The target is the FAD-binding FR-type domain of ferric siderophore reductase from Shewanella frigidimarina.

Target sequence: SPTRLTYISDIIEISPYLRRLVLSGEQLANFPADQQGAYVKVLIPQPGETTVNMTLTGPNAAIKRSYTIREFDPVRGQLSLDFVINKHTGPATDWAKLANVGDTVAIAGPGPLKMNRFD

Starting antibody Fv sequence: VH: QVQLVQSGAEVKKPGASVKVSCKASGYTFTSYLINWVRQAPGQGLEWMGWIIPRSGRTNYAQKVQGRVTMTADTSTSTAYMDLRSLRSDDTAVYYCARQNLRESERGEIVWGQGTTVTVSS VL: DIVMTQTPLSLSVTPGQPASISCKSSQSLDYKNRDAVLYWYLQKPGQPPQLLIYEVSNRASGVPDRFSGSGSGTDFTLKISRVEAEDVGIYYCMQMIRLKQTFGQGTKVEIK

Predicted structure:
């Protein structure tokens, strides 16, 4: 799947344990509709880094973590992802806790739909 | 109070460049984006692009793609718009406008006072 | 690019009478229950544009309640219930899908 550069256009505190990041940007213009329950890979900077190196492999490559697509708004071009926070430390959790509106976020996908996406 | 103060009027010849500055105060500069919008004499408003100062990301209108560079200096809370290869139809008032990136808080947009750029031979 | 078409382009109004400005977009500006990304501006003579209405119907701070916005999908309207002398200027609608702005051509409102 192609890698897309996005920016955080909103952060919603769903609960003490759950933070919703809303991703926007023109590279989401062709993001497929009706992908609720599918995944994207979020590219996380290595510990101690503030940027993602998308062209490297090996030990300096970005950490990739799967996140379920909560919703994609095809008119606004906005992709919502929910991050579990305040449970454990780790690169993705730490990154999500410190994320700010305006930050660049690189994603890949979507991946295949999950079983049990039914509400 | 939120304020955007732009640099003064410029007179340029065709082929030259102009760099307009937009100094922000009264808010956290890196939490918002800056749009640039221009208005030729007697004409409507034309969006030129935006910059997100926090990341340096830009998005330019197709009409000025390749001729414009937008930058931000977070240490001075100042945004810049550099327009190159000027033509007479670039004569306009150029505005910077601060906009909240957050969808839920997009109710306030603050405009600078405008910078007149005149391109004449 | 999303094209915004305003009608009328010029409007001459007797003081105290209502005015209505239409704005049509080349594609839908809303999705499900979310308000469209549609704004209205007033540019008074010699001034920068000032925001009147954001996201279809929300008045910006300090804007009198004689201004109201409505619409959905591709069709939007700005209404002024009673036009006053201070309302003279050019009104623009603007869409901002994916933060890319396009403006309508403007509607000049004047008192006759």
């Amino acid at each position: 799947s192609p890698t897309r550069l996005t920016y955080i256009s909103d952060i919603i505190e769903i609960s003490p344990y759950l933070r919703r990041l809303v991703l926007s940007g023109e590279q989401l213009a062709n993001f497929p509709a009706d992908q609720q329950g599918a995944y994207v890979k979020v590219l996380i900077p290595q510990p101690g880094e503030t940027t993602v190196n998308m062209t490297l492999t090996g030990p300096n490559a970005a950490i990739k973590r799967s996140y379920t697509i909560r919703e994609f708004d095809p008119v606004r071009g906005q992709l919502s992802l929910d991050f579990v926070i305040n449970k454990h430390t780790g690169p993705a959790t730490d990154w999500a806790k410190l994320a700010n509106v305006g930050d660049t976020v690189a994603i890949a996908g979507p991946g295949p739909l999950k079983m049990n996406r039914f509400d | 109070q939120v304020q955007l103060v732009q640099s003064g009027a410029e007179v340029k010849k065709p082929g030259a460049s102009v760099k307009v500055s937009c100094k922000a105060s009264g808010y956290t500069f890196t939490s918002y984006l800056i749009n640039w919008v221009r208005q030729a004499p007697g004409q409507g408003l034309e969006w030129m692009g935006w910059i997100i100062p926090r990341s340096g990301r830009t998005n330019y209108a197709q009409k000025v793609q390749g001729r414009v560079t937008m930058t931000a200096d977070t240490s001075t809370s100042t945004a810049y718009m550099d327009l190159r290869s000027l033509r007479s139809d670039d004569t306009a008032v150029y505005y910077c406008a601060r906009q909240n990136l957050r969808e839920s808080e997009r109710g306030e947009i603050v405009w600078g006072q405008g910078t007149t750029v005149t391109v004449s031979s | 690019d999303i094209v915004m078409t305003q009608t009328p382009l010029s409007l001459s109004v007797t003081p105290g009478q209502p005015a209505s400005i239409s704005c049509k977009s080349s594609q839908s500006l809303d999705y499900k229950n979310r308000d469209a990304v549609l704004y209205w501006y007033l540019q008074k003579p010699g001034q920068p544009p000032q925001l009147l209405i954001y996201e279809v119907s929300n008045r910006a701070s300090g804007v009198p309640d004689r201004f109201s916005g409505s619409g959905s999908g591709t069709d939007f309207t700005l209404k002024i219930s009673r036009v006053e002398a201070e309302d003279v200027g050019i009104y623009y609608c603007m869409q901002m899908i994916r933060l890319k702005q396009t403006f309508g051509q403007g509607t000049k409102v004047e008192i006759k």

All structures and binding effects described here were predicted by computation, and none was measured.

## Variant 1

H:R54K/L:L29Y altered CDR-H2 and CDR-L1 (H: and L: mark the binder's heavy and light chains, target residues have no prefix, and each chain is numbered sequentially). H:R54 had rested against N100 and G102 and formed a salt bridge with D103, while L:L29 had grazed V75. The predicted effect was probably weaker binding, so the starting design remained the current lead.

The lysine kept only the salt bridge, and the tyrosine packed against V75. Losses elsewhere, including the hydrogen bond from H:R102 to the I11 backbone, may have contributed, but neither change could be singled out.

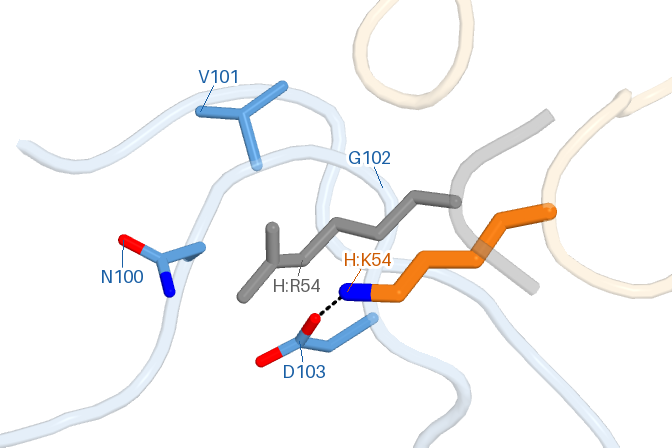
H:R54K near N100, V101, G102 and D103, with the old side chain gray, the new one orange and target residues blue. In every panel, a dashed line is a polar contact in that particular model; the text counts only contacts that most of the models share.

## Variant 2

H:R54K/H:R57H paired the same lysine with a change at H:R57, which had lain against the strand residues L5 and T104. The binder was predicted to hold the target about as tightly as the current lead did, and the pair was not kept.

The histidine contacted L5 and Y7 and hydrogen-bonded to T104 and the T6 backbone. The lysine retained G102 and D103 but lost N100. Gains and losses across the interface may have balanced.

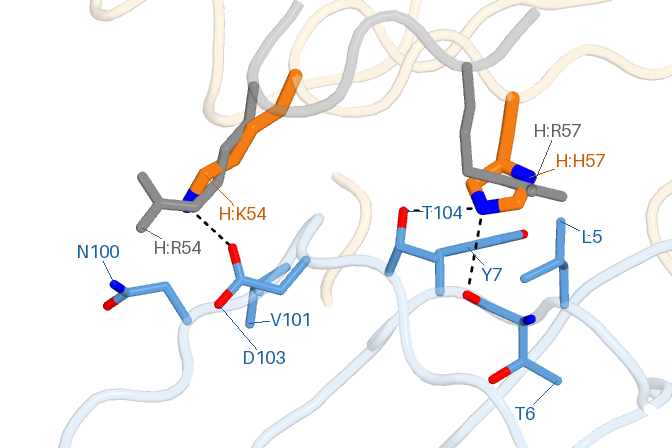
H:R54K/H:R57H with L5, T6, Y7, N100, V101, D103 and T104.

## Variant 3

H:E103T replaced a CDR-H3 glutamate that had formed a salt bridge with R76 and a hydrogen bond with Q78. Compared with the current lead, it produced looser predicted binding and was dropped.

The threonine hydrogen-bonded to D10 instead, and neighboring H:R102 lost its salt bridge to that residue. A short, neutral side chain probably could not replace the glutamate's reach and charge at R76.

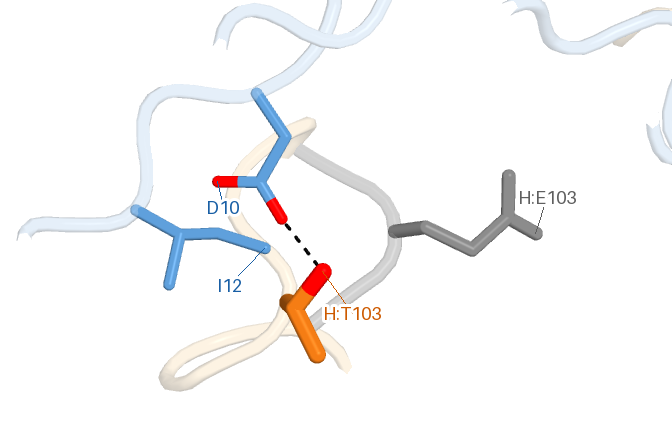
H:E103T near D10 and I12, with the old binder superimposed on the new pose.

## Variant 4

H:E103V/L:R34S changed the same glutamate along with L:R34, which had formed a salt bridge with D73, hydrogen-bonded to Q78 and lain against the like-charged R76. Judged against the current lead, the pair probably diminished modelled binding and was set aside.

The valine made a backbone hydrogen bond to D10, and the serine only brushed D73 and R76. Removing polar partners of this patch from both chains was a plausible cause.

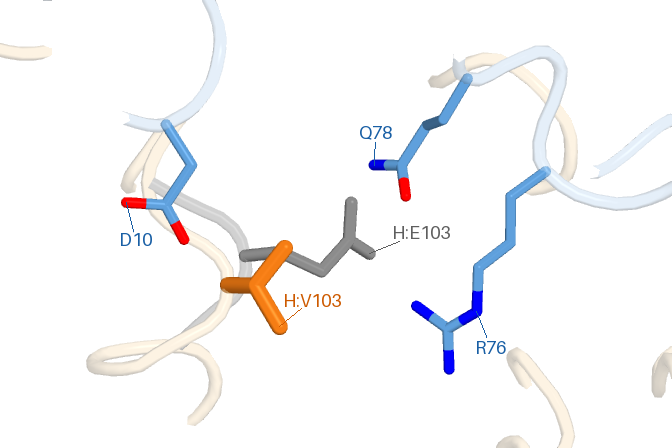
H:E103V with D10, R76 and Q78.

## Variant 5

H:R57H/L:L29Y replaced the arginine on L5 and T104 and the leucine at the edge of V75. The prediction was improved binding, and this variant became the current lead.

The histidine lay against L5 and Y7, and the tyrosine against V75, although H:E103 lost its salt bridge to R76. The rings may have covered these nonpolar side chains better. Each change had previously accompanied H:R54K without benefit, so their separate contributions remained unresolved.

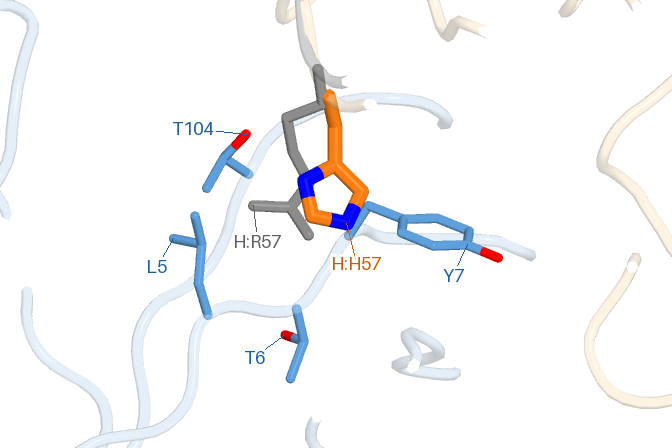
H:R57H with L5, T6, Y7 and T104.

## Variant 6

In H:L33Y/H:I52V/L:L99N, H:L33 had lacked a steady target contact, H:I52 had touched Y7 and G102, and L:L99 had touched Y7. In the model, the combination appeared to boost binding, and it was carried forward.

H:Y33 packed against Y7 and hydrogen-bonded to it, H:V52 stayed on Y7, and L:N99 made only glancing contacts. H:H57 also gained hydrogen bonds to T104 and the T6 backbone. A better fit around the Y7 strand was a possible explanation, though no single change could be credited.

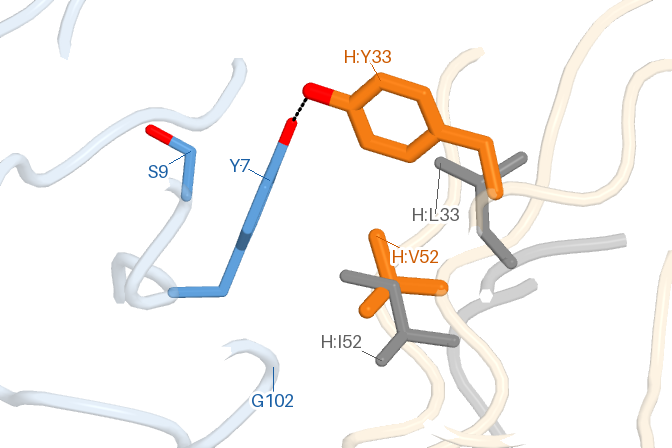
H:L33Y/H:I52V with Y7, S9 and G102.

## Variant 7

H:R54K was made alone, replacing the arginine that contacted N100, G102 and D103. Its expected effect was neither stronger nor weaker binding, and the current lead kept the arginine.

The lysine preserved the D103 salt bridge and the G102 contact while giving up N100. This suggested that a positive charge near D103 was sufficient in this background.

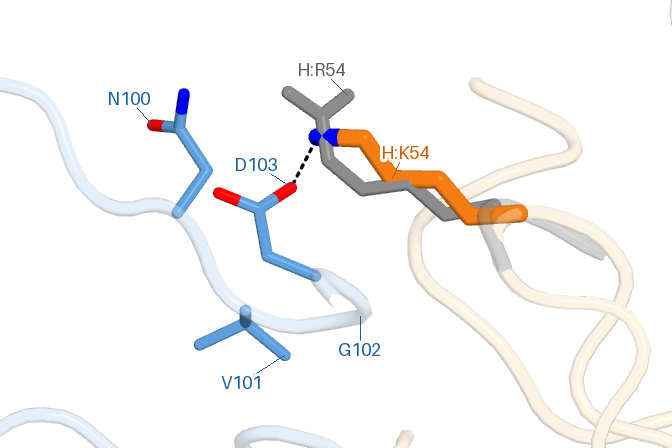
H:R54K with N100, V101, G102 and D103.

## Variant 8

L:D30V replaced a CDR-L1 aspartate that had only skimmed V75. Afterward, the binder was predicted to hold the target more tightly than the current lead did, and the change was adopted.

The valine's contact with V75 was equally marginal, and H:Y33 and L:Y29 lost their contacts with Y7 and V75, respectively. The contacts therefore did not explain the gain. Removing a negative charge from a loop facing E71 and D73 may have helped.

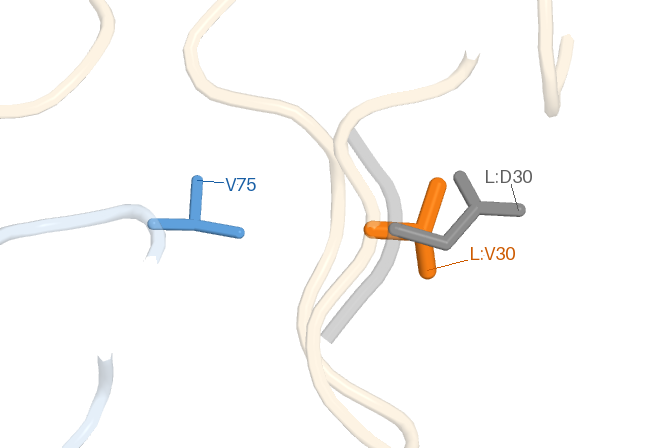
L:D30V beside V75.

## Variant 9

H:L101G removed a CDR-H3 side chain that had rested on Y7 and V101. Compared with the current lead, it produced far looser computed binding and was discarded.

The glycine scarcely reached S9 and D10. Adjacent H:R102 lost both its D10 salt bridge and its hydrogen bond to the I11 backbone, although H:Y33 gained contacts with Y7 and S9. The leucine probably supplied hydrophobic packing and steadied the loop that presents H:R102, which flexible glycine could not do.

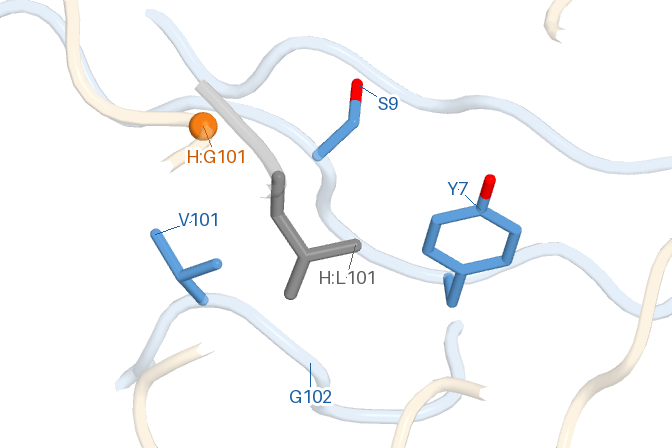
H:L101G with Y7, S9, V101 and G102.

## Variant 10

H:L101I exchanged the same leucine, on Y7 and V101, for its isomer. Judged against the current lead, it conferred improved predicted binding and was retained.

The isoleucine sat against S9 and V101, while H:V52 gained contact with G102 and L:Y29 returned to V75. Together with the glycine result, this suggested a need for hydrophobic bulk, with the β-branched shape perhaps fitting better or restraining the loop.

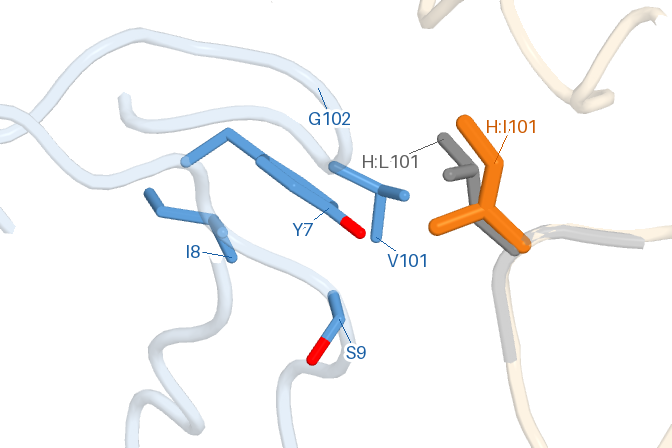
H:L101I with Y7, I8, S9, V101 and G102.

## Variant 11

H:H57I/L:R34S replaced the histidine that lay along L5, T6 and Y7 and hydrogen-bonded to T104 and the T6 backbone, plus the arginine engaging D73, R76 and Q78. Binding was predicted to weaken, and the current lead stood.

The isoleucine touched T6 and Y7, but its side chain could form neither hydrogen bond. The serine hydrogen-bonded to R76 without replacing the D73 salt bridge. Lost polar contacts at either site could have accounted for the decline.

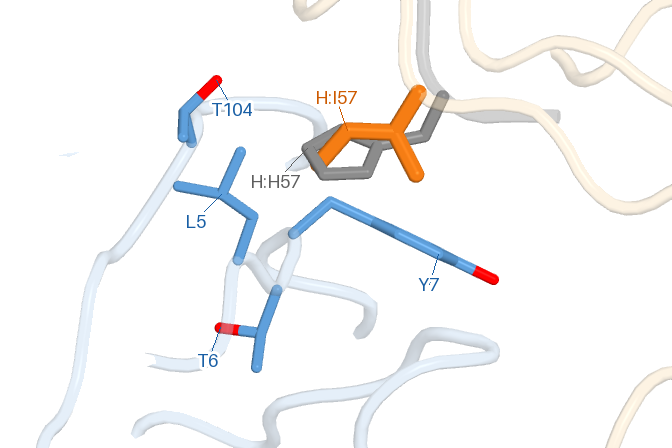
H:H57I with L5, T6, Y7 and T104.

## Variant 12

H:W50I replaced a CDR-H2 tryptophan that, in the current lead, made only slight contact with Y7. The change appeared neutral in the predictions and was not taken up.

The isoleucine had no steady target contact. Elsewhere, L:R98 gained contacts while H:V52 and H:R102 lost some packing. The large ring apparently contributed little to binding in this background.

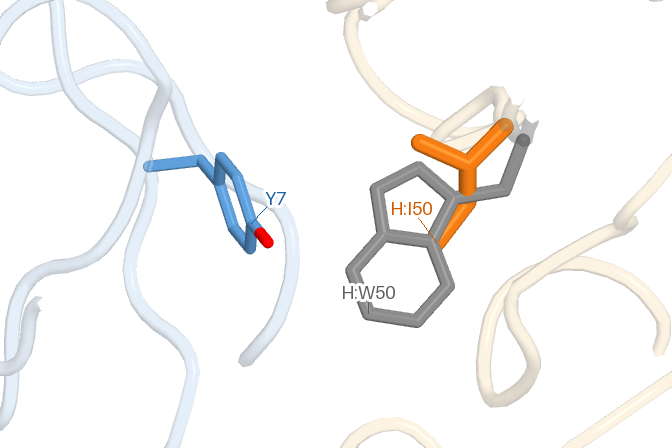
H:W50I beside Y7.

## Variant 13

H:N59D/L:Y29F/L:R34S changed an asparagine resting on E26, the tyrosine on V75, and the arginine at D73, R76 and Q78. The computed effect was weaker binding than that of the current lead, and none of the changes was kept.

The aspartate placed a negative charge near E26, which lost its salt bridge with L:K100. The phenylalanine maintained contact with V75, whereas the serine hardly reached D73 or R76. Charge repulsion and lost salt bridges were both plausible causes. Every variant containing L:R34S fared worse or probably worse, but that change was never tested alone.

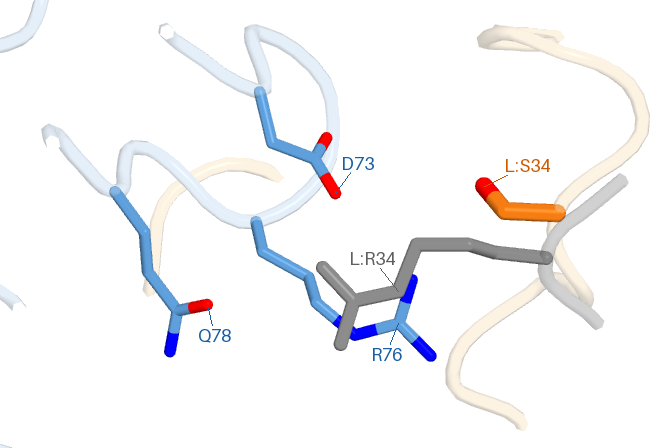
L:R34S with D73, R76 and Q78.

## Variant 14

L:Y31Q replaced a CDR-L1 tyrosine that had lain across E71, D73, P74 and V75 and hydrogen-bonded to E71 and the F72 backbone. The binder was then predicted to hold the target far more loosely than the current lead did, and the change was rejected.

The glutamine still touched D73, P74 and V75 but made neither hydrogen bond, and L:K32 lost its salt bridge with E71. The rigid ring probably both covered this surface and positioned its hydroxyl, roles that a flexible amide could not combine.

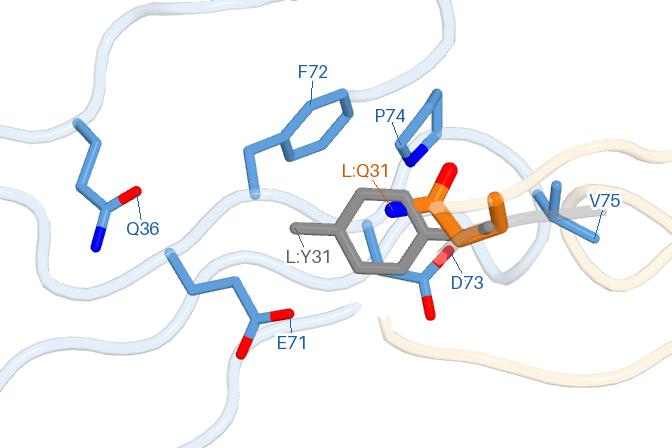
L:Y31Q with Q36, E71, F72, D73, P74 and V75.

## Final design and predicted preferences

Variant 10 was the best design overall, with far stronger predicted binding than the start and a confidently modelled interface. It carried H:L33Y/H:I52V/H:R57H/H:L101I and L:L29Y/L:D30V/L:L99N.

Final sequence: VH: QVQLVQSGAEVKKPGASVKVSCKASGYTFTSYYINWVRQAPGQGLEWMGWIVPRSGHTNYAQKVQGRVTMTADTSTSTAYMDLRSLRSDDTAVYYCARQNIRESERGEIVWGQGTTVTVSS VL: DIVMTQTPLSLSVTPGQPASISCKSSQSYVYKNRDAVLYWYLQKPGQPPQLLIYEVSNRASGVPDRFSGSGSGTDFTLKISRVEAEDVGIYYCMQMIRNKQTFGQGTKVEIK

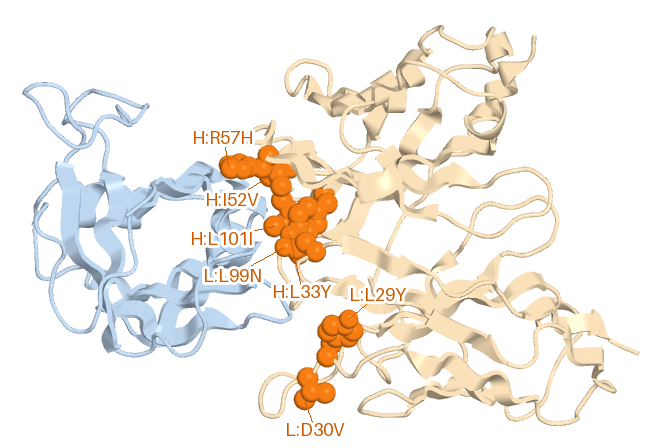
The final complex, with the target pale blue, the binder pale orange and side chains that differ from the start shown as orange spheres.

The clearest preferences came from single changes. The predictions favored tyrosine at L:31 across E71 to V75, and a hydrophobic side chain at H:101 against S9 and V101, with isoleucine ahead of leucine. They also favored glutamate at H:103 facing R76 and Q78, and valine over aspartate at L:30. Either arginine or lysine served at H:54 opposite D103, and H:50 tolerated isoleucine.

Combined changes gave less direct support to histidine at H:57 and tyrosine at H:33 around Y7, an aromatic ring at L:29 on V75, and arginine at L:34 opposite D73. In the final model, H:R102, L:K32 and L:K100 also paired with D10, E71 and E26, respectively, although these positions were never varied.

The predictions argued most strongly against glycine at H:101 and glutamine at L:31, and also against a short, neutral residue at H:103. More tentatively, they disfavored serine at L:34, a purely aliphatic residue at H:57, and a negative charge at H:59 beside E26.